# Fitting a minibinder to a basic surface on ribonuclease P protein

A surface rich in lysine and arginine poses an awkward chemical problem. These side chains offer charged tips for salt bridges and long stems for nonpolar contact, but they are flexible and comfortable in water. Here they surround exposed backbone and a patch of aromatic and aliphatic residues, so a binder must suit several kinds of chemistry at once.

The target is the ribonuclease P protein component from an unclassified Spiroplasma: MQKKFRLKKNYDFQRIINGKQKIHNNSFVIYYANNSLDHCRFGISVSKKNANAVNRNRIRRQIRSMLQKVWCLKNNNKDIIILVRAPYLKKEYSKNQNLLDILLKKIIK

The starting design is an 89-residue minibinder: VDANVQEFEDGSLTAEAIIFQDRVFFAISNANGEQVSVITLPKSTEAFEATVEFTDADGRPAVATLRMEPDPDDADLWSVSIDRKEYLD

Predicted starting complex, target first:
């Protein structure tokens, strides 16, 4: 994922979480807010309690792959924090991809 | 960016801890999924207590005392527990 599509600062996380816009399903919790850019930015959060460092990096790569078709879309202006829940680990990639896509379609047009 | 998420469910409240760089963000939600509080602490914080007003699943107003503390062996792991609840009605 290119550097410009990443959330970078504590202020960004604070602003998004304080905005109280949250949706969830079995694999994901997503916080989101509008931004002043011409593109979306993403932060991916994976719990240390549920996965070791190798598995956390694999999960982040999987999520970035799922986002590839979305972050290149123009005229979207959302900052998005994706929290990966424990049940993600028990599902196939395609099932998790569908679960993520459902939530993102409600946020990104 | 490596953020950690801890989720727990008491049936009346849910807390999500997001750890990013030198901060921990706790988002507290009621049984309906409404976010009722956000608490931000430096990662160097020891134990911290806070009170949170919320509406339980039966619609009754209540106050919970929450305790947030880092794992003694890993400052990147945090726990949230409910020390007590009191109903306001």
């Amino acid at each position: 994922m290119q550097k410009k599509f990443r959330l970078k600062k504590n202020y960004d996380f604070q602003r998004i979480i304080n905005g109280k816009q949250k949706i969830h399903n079995n694999s994901f919790v997503i916080y989101y807010a509008n931004n002043s850019l011409d593109h979306c930015r993403f932060g991916i959060s994976v719990s240390k309690k549920n996965a070791n460092a190798v598995n956390r990096n694999r999960i982040r790569r999987q999520i970035r792959s799922m986002l590839q078709k979305v972050w290149c879309l123009k005229n979207n202006n959302k900052d998005i924090i994706i929290l990966v829940r424990a049940p993600y680990l028990k599902k196939e990639y395609s099932k998790n991809q569908n679960l993520l896509d459902i939530l993102l379609k409600k946020i990104i047009k | 960016v490596d953020a950690n998420v801890q989720e727990f469910e008491d049936g009346s409240l849910t807390a999500e801890a997001i750890i990013f760089q030198d901060r921990v963000f706790f988002a507290i939600s009621n049984a309906n999924g409404e976010q009722v509080s956000v608490i931000t602490l430096p990662k160097s914080t020891e134990a911290f207590e806070a009170t949170v007003e919320f509406t339980d699943a039966d619609g009754r107003p209540a106050v919970a005392t929450l305790r947030m503390e880092p794992d003694p062996d890993d400052a990147d792991l945090w726990s949230v527990s409910i020390d007590r609840k009191e109903y306001l009605d």

All structures and changes in binding described here are predictions, not measurements. Each step makes one or two swaps in the binder and is compared with the running best.

At the start, the binder's first strand pairs with the backbone of target V46. Its neighboring strands cover target F13, I17, Y31 and L83, while its loops reach target N10 and K48.

## The edge strand and the sheet beside it

The first step, D2Y, is predicted to boost binding and becomes the running best. In the binder's first strand, D2 forms a salt bridge with target R60. Tyrosine gives that up and lies against target K48 and R56, while binder A3 gains contact with target L83. A broad ring along these long side chains may be worth more than an exposed charge pair.

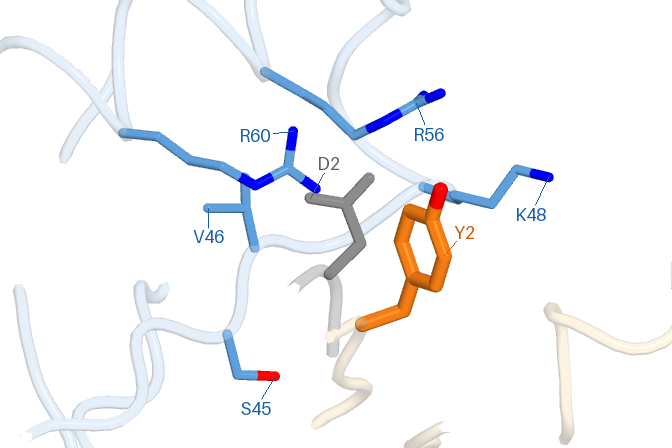
D2Y with the old binder laid onto the new pose, showing the old side chain in gray, the new one in orange and target residues, including K48, R56 and R60, in blue. In every panel, a dashed line is a polar contact in that particular model; the text follows the consensus of the predictions, so the two can differ.

E16D and F20H, made together in the second strand, rank better, and both are carried forward. The shorter acid keeps the salt bridge to target K22 and the hydrogen bond to target Y31, though it no longer reaches target V29. Histidine stays against target K8, K9 and F13, as phenylalanine does, and adds hydrogen bonds to target N10 and the K8 backbone. A polar ring plausibly suits this rim of the hydrophobic patch, but neither swap can be credited separately.

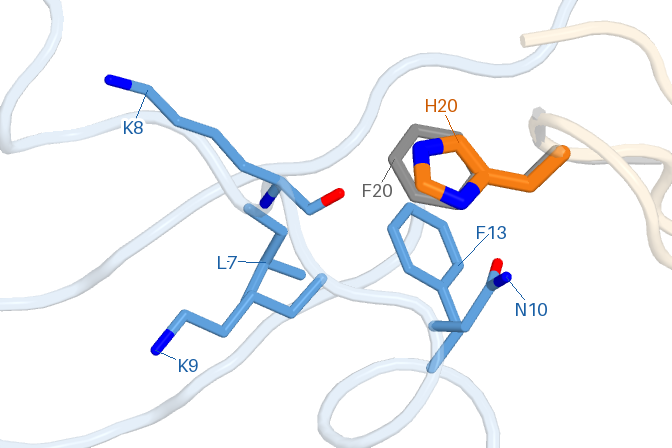
F20H beside target K8, K9, N10 and F13.

Pairing A3N with F25L is predicted to be neutral, so the running best stands. Asparagine keeps alanine's contacts in the first strand and adds hydrogen bonds to target S45 and the backbone of target V84. In the third strand, leucine still meets target Q14 and I17 but loses the ring's reach to N10 and F13. Binder I18 also parts from target F13. Gains and losses may be cancelling.

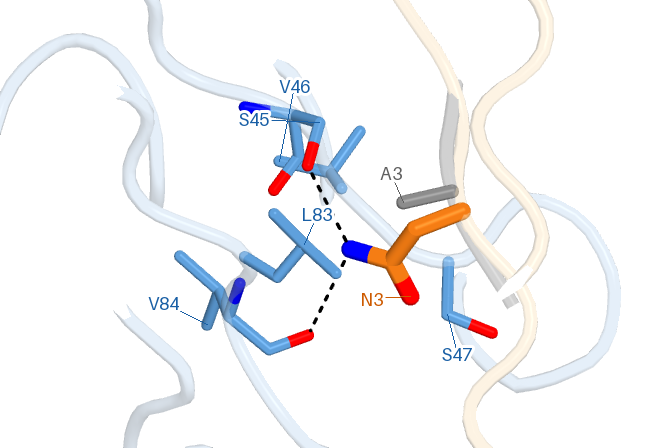
A3N among target S45, V46, S47, L83 and V84.

## The rim loops and the first strand

With D22Y, the modelled interaction gets weaker, and the swap is dropped. Binder D22, in the loop between the second and third strands, hydrogen-bonds to target N10, whereas tyrosine finds no lasting partner. Binder Q21 also loses its bond to the target K8 backbone, and binder F25 leaves target N10. The small acceptor may help position this whole corner.

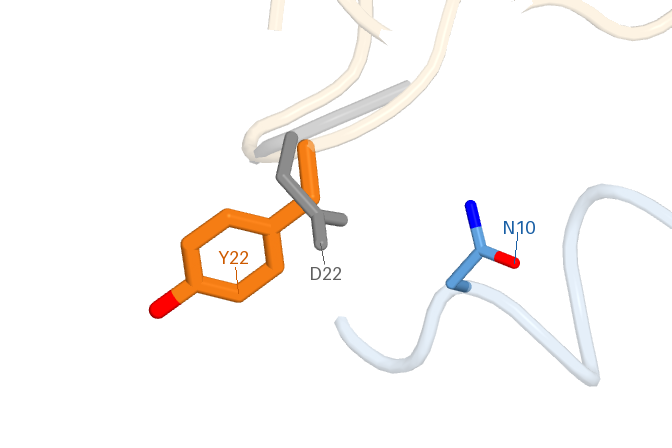
D22Y next to target N10.

The combination of Y2F and D16F ranks worse and is set aside. The ring at binder position 2 moves from target K48 and R56 to I44, R60 and R64. Binder F16 touches target V29 and L83 but cannot reproduce the aspartate's bonds to target K22 and Y31. Either the relocated ring or the missing polar bonds could be responsible.

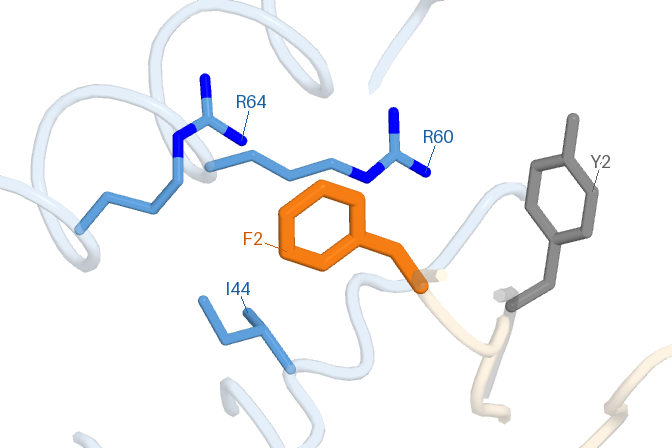
Y2F with target I44, R60 and R64, the old binder laid onto the new pose.

V1P with T14S is predicted to be beneficial, giving a new running best. At the binder's N terminus, valine touches target F13 and S45. Proline leaves F13, stays against S45 and makes hydrogen bonds through its backbone to target V46 and R60. Binder position 14, in the second strand, only grazes target K22 with either side chain. The visible changes center on the proline, although the pairing leaves its share uncertain.

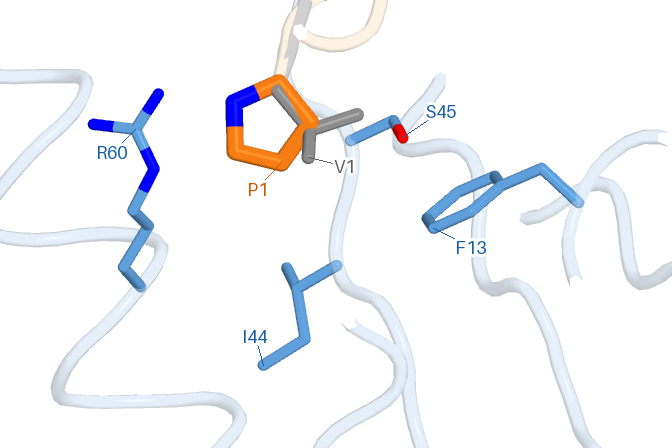
V1P near target F13, I44, S45 and R60.

A3M makes the design less likely to bind, by the model, so alanine stays. Methionine still touches target S45 and L83 and also reaches S47, but the backbone pairing with target V46 gives way to a bond with S45. The long side chain probably disturbs the fit between the strands. The smaller asparagine tried earlier preserves that pairing, consistent with this reading.

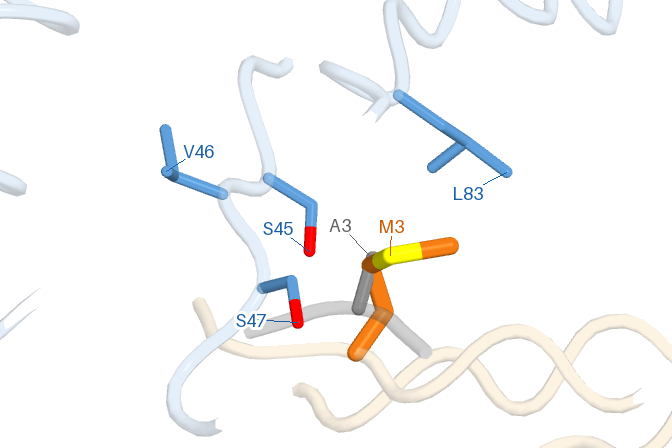
A3M alongside target S45, V46, S47 and L83.

Y2F returns with D74K, and the pair is predicted to diminish binding, so neither is kept. This time phenylalanine stays against target K48 and R56, as tyrosine does. In a binder loop, D74 loses its salt bridge to target K48, the new lysine finds no regular contact, and binder L77 also leaves that target lysine. Putting a positive charge beside another is a plausible cause, though a cost from removing tyrosine's hydroxyl cannot be excluded.

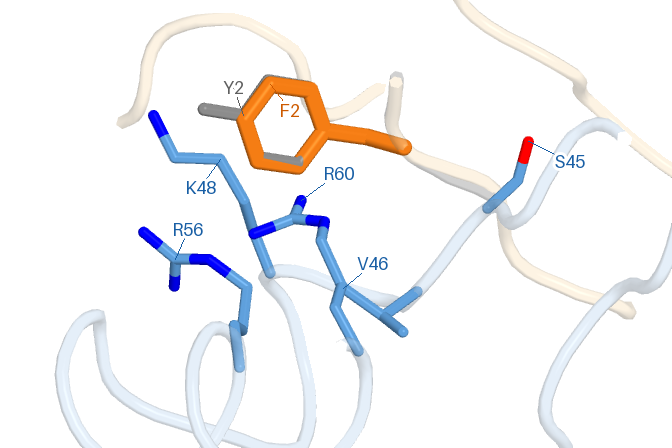
Y2F amid target S45, V46, K48, R56 and R60.

## The central patch and its borders

I18V ranks about the same, leaving the running best unchanged. From the second strand, isoleucine rests on target F13, I17, Y31 and L83. Valine, one carbon smaller, keeps all of these except Y31, and binder V5 picks up target R85. A slightly smaller branched side chain apparently covers the patch well enough.

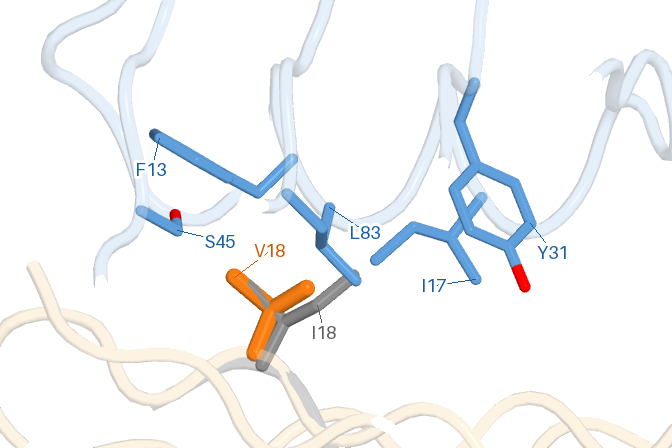
I18V facing target F13, I17, Y31 and L83.

Y2L together with S14E ranks far worse and is discarded. Leucine keeps none of tyrosine's hold on target K48 and R56, and glutamate forms no salt bridge with target K22, which serine only brushes. Binder A3 also loses target L83. Losing the ring may loosen the first strand, but the glutamate could contribute too. An acid placed near a lysine does not guarantee a charge pair.

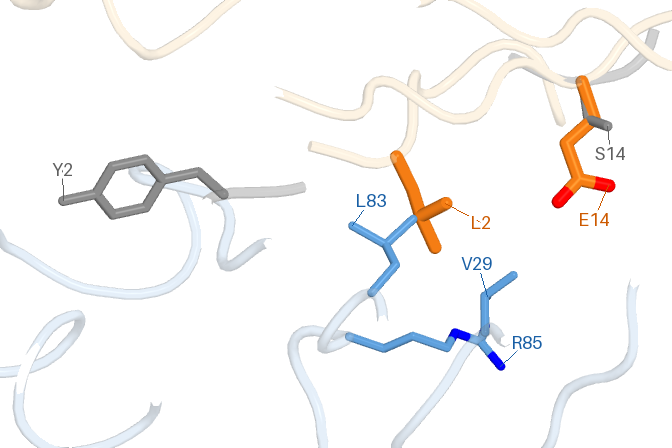
Y2L and S14E with target V29, L83 and R85, the old binder laid onto the new pose.

A27L is predicted to be strongly deleterious and is not adopted. In the third strand, alanine sits against target Y31. Leucine touches both Y31 and target I17, but binder I18 loses its contact with Y31. I18V loses that same contact without penalty, so this alone cannot explain the result. More likely, leucine crowds a place where the two surfaces already fit closely.

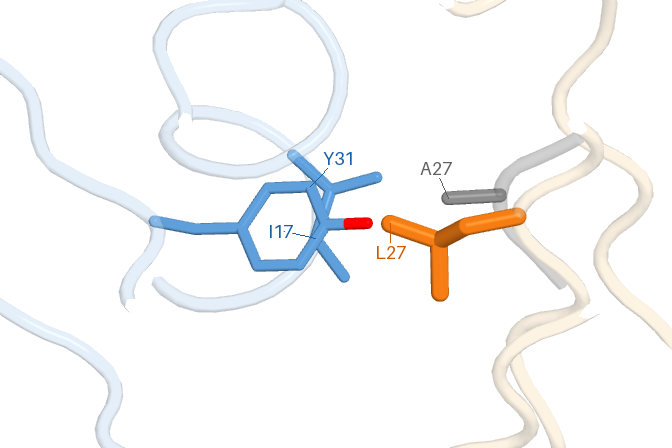
A27L against target I17 and Y31.

After D16G, the modelled interaction gets much weaker, and aspartate is retained. Binder D16 pairs with target K22, hydrogen-bonds to Y31 and touches L83. The glycine variant cannot be placed reliably on the target, so its contacts are unknown. Glycine removes the side chain behind these interactions and also tends to destabilize strands, and both effects may matter.

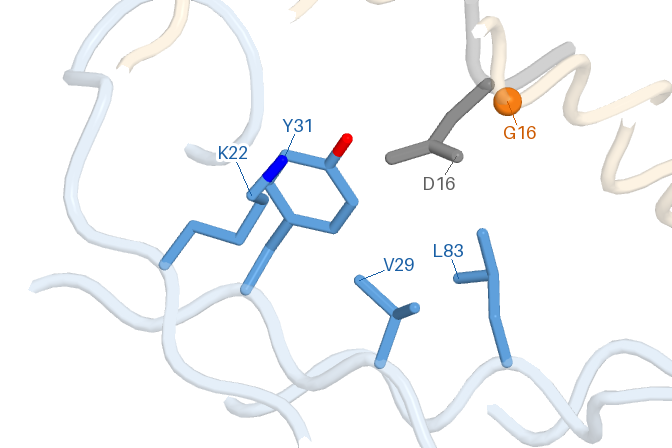
D16G with target K22, V29, Y31 and L83.

## Across the sheet and out to its margins

The swap F8L ranks better and joins the running best. Binder position 8 lies in the first strand, and neither side chain makes persistent contact with the target. The contacts do not explain the gain, which might arise within the binder's own fold.

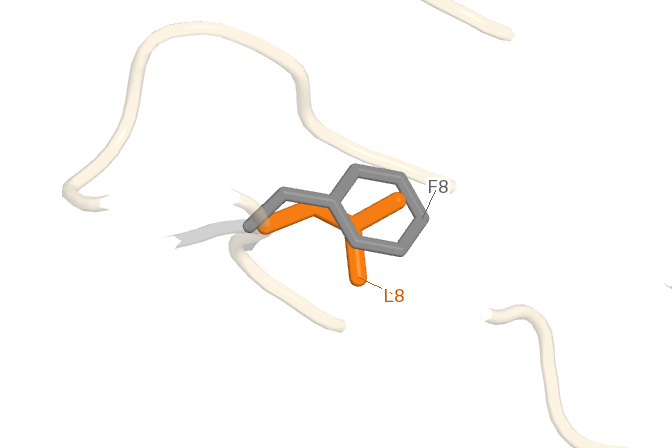
F8L, with no target residue near enough to be drawn.

Combining Y2W and F25Q makes the design far less likely to bind, by the model, and both are dropped. In the running best, Y2 lies along target K48 and R56, while F25 covers target N10, F13, Q14 and I17. The variant has no trustworthy placement to compare with this. Tryptophan may be too bulky, or glutamine too polar for the helix face, and this step cannot separate the two.

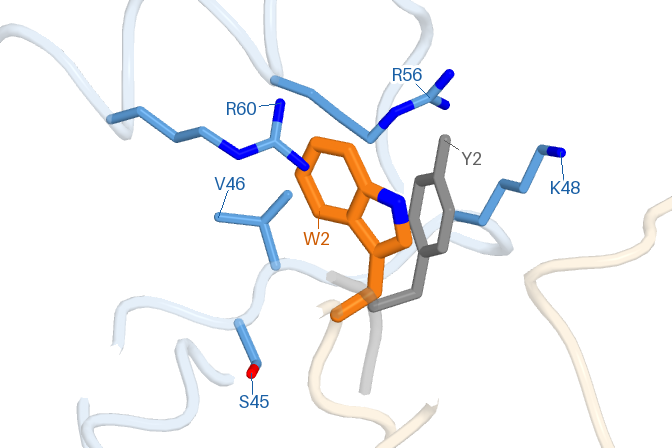
Y2W near target K48, R56 and R60, the variant laid onto the earlier design's pose.

L77F leaves predicted binding essentially unchanged, so leucine remains. Both side chains reach from the binder's seventh strand to target K49. Binder V5 gains contact with target R85 and binder S14 bonds to target K22, without a net benefit. An aromatic ring beside a lysine is evidently not an automatic gain.

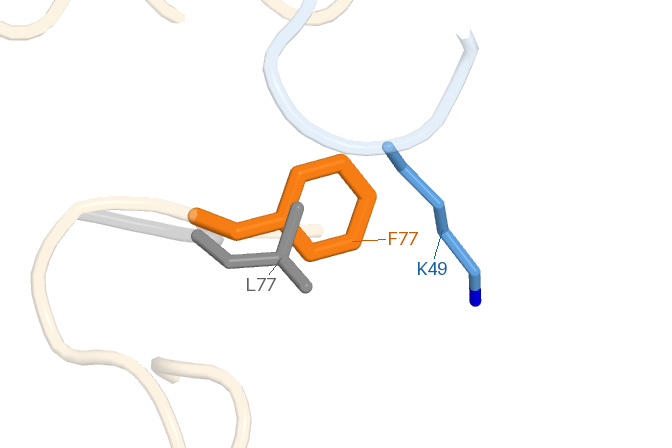
L77F beside target K49.

D22A is predicted to diminish binding sharply and is rejected. Alanine cannot make aspartate's hydrogen bond to target N10, and binder F25 again loses touch with that residue. Since both a large and a small replacement rank worse, the likely cause is loss of the aspartate itself more than crowding. The contacts do not show why alanine costs more than tyrosine.

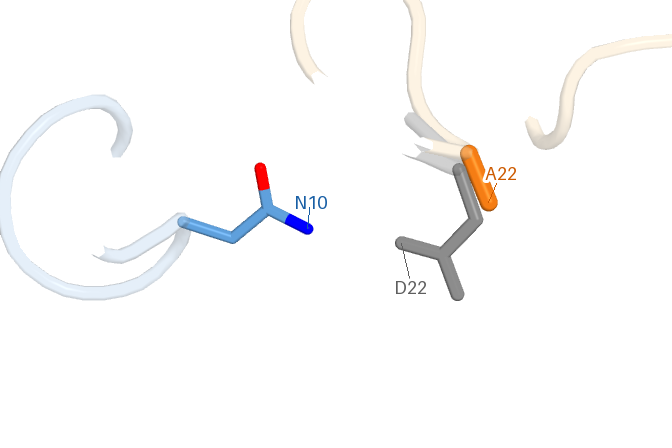
D22A next to target N10.

## The interface as a whole

The overall best design carries V1P, D2Y, F8L, T14S, E16D and F20H. It ranks far better than the start, and its interface is predicted with confidence.

Its sequence is: PYANVQELEDGSLSADAIIHQDRVFFAISNANGEQVSVITLPKSTEAFEATVEFTDADGRPAVATLRMEPDPDDADLWSVSIDRKEYLD

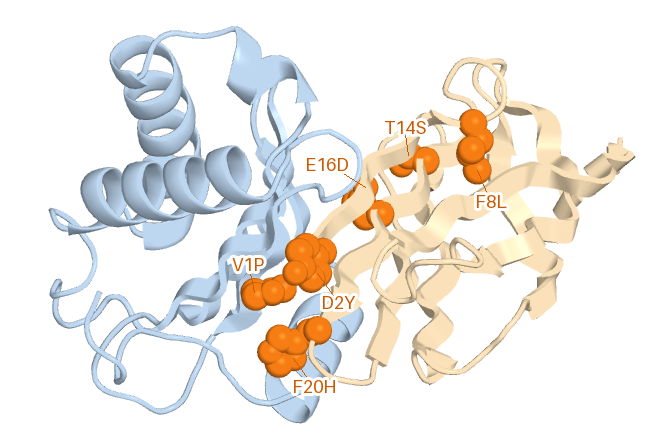
The whole final complex, with the target in pale blue, the binder in pale orange and side chains that differ from the start as orange spheres.

The predictions favor a binder whose first strand pairs with the backbone of target V46, with a small residue at binder position 3 and tyrosine at position 2 lying along target K48 and R56. Other replacements for that tyrosine rank worse, though always alongside a second swap. Over target F13, I17, Y31 and L83, they favor a close nonpolar fit: isoleucine or valine at binder position 18, alanine at 27 and probably a hydrophobic residue such as phenylalanine at 25.

Around that center, the preferred polar groups have specific partners. Binder D16 meets target K22 and Y31, binder H20 and D22 meet target N10, and binder D74 and D76 meet target K48. The predictions argue against bulk at binder positions 3 and 27, against removing the acids at 16 and 22, and, less certainly, against a positive charge at 74.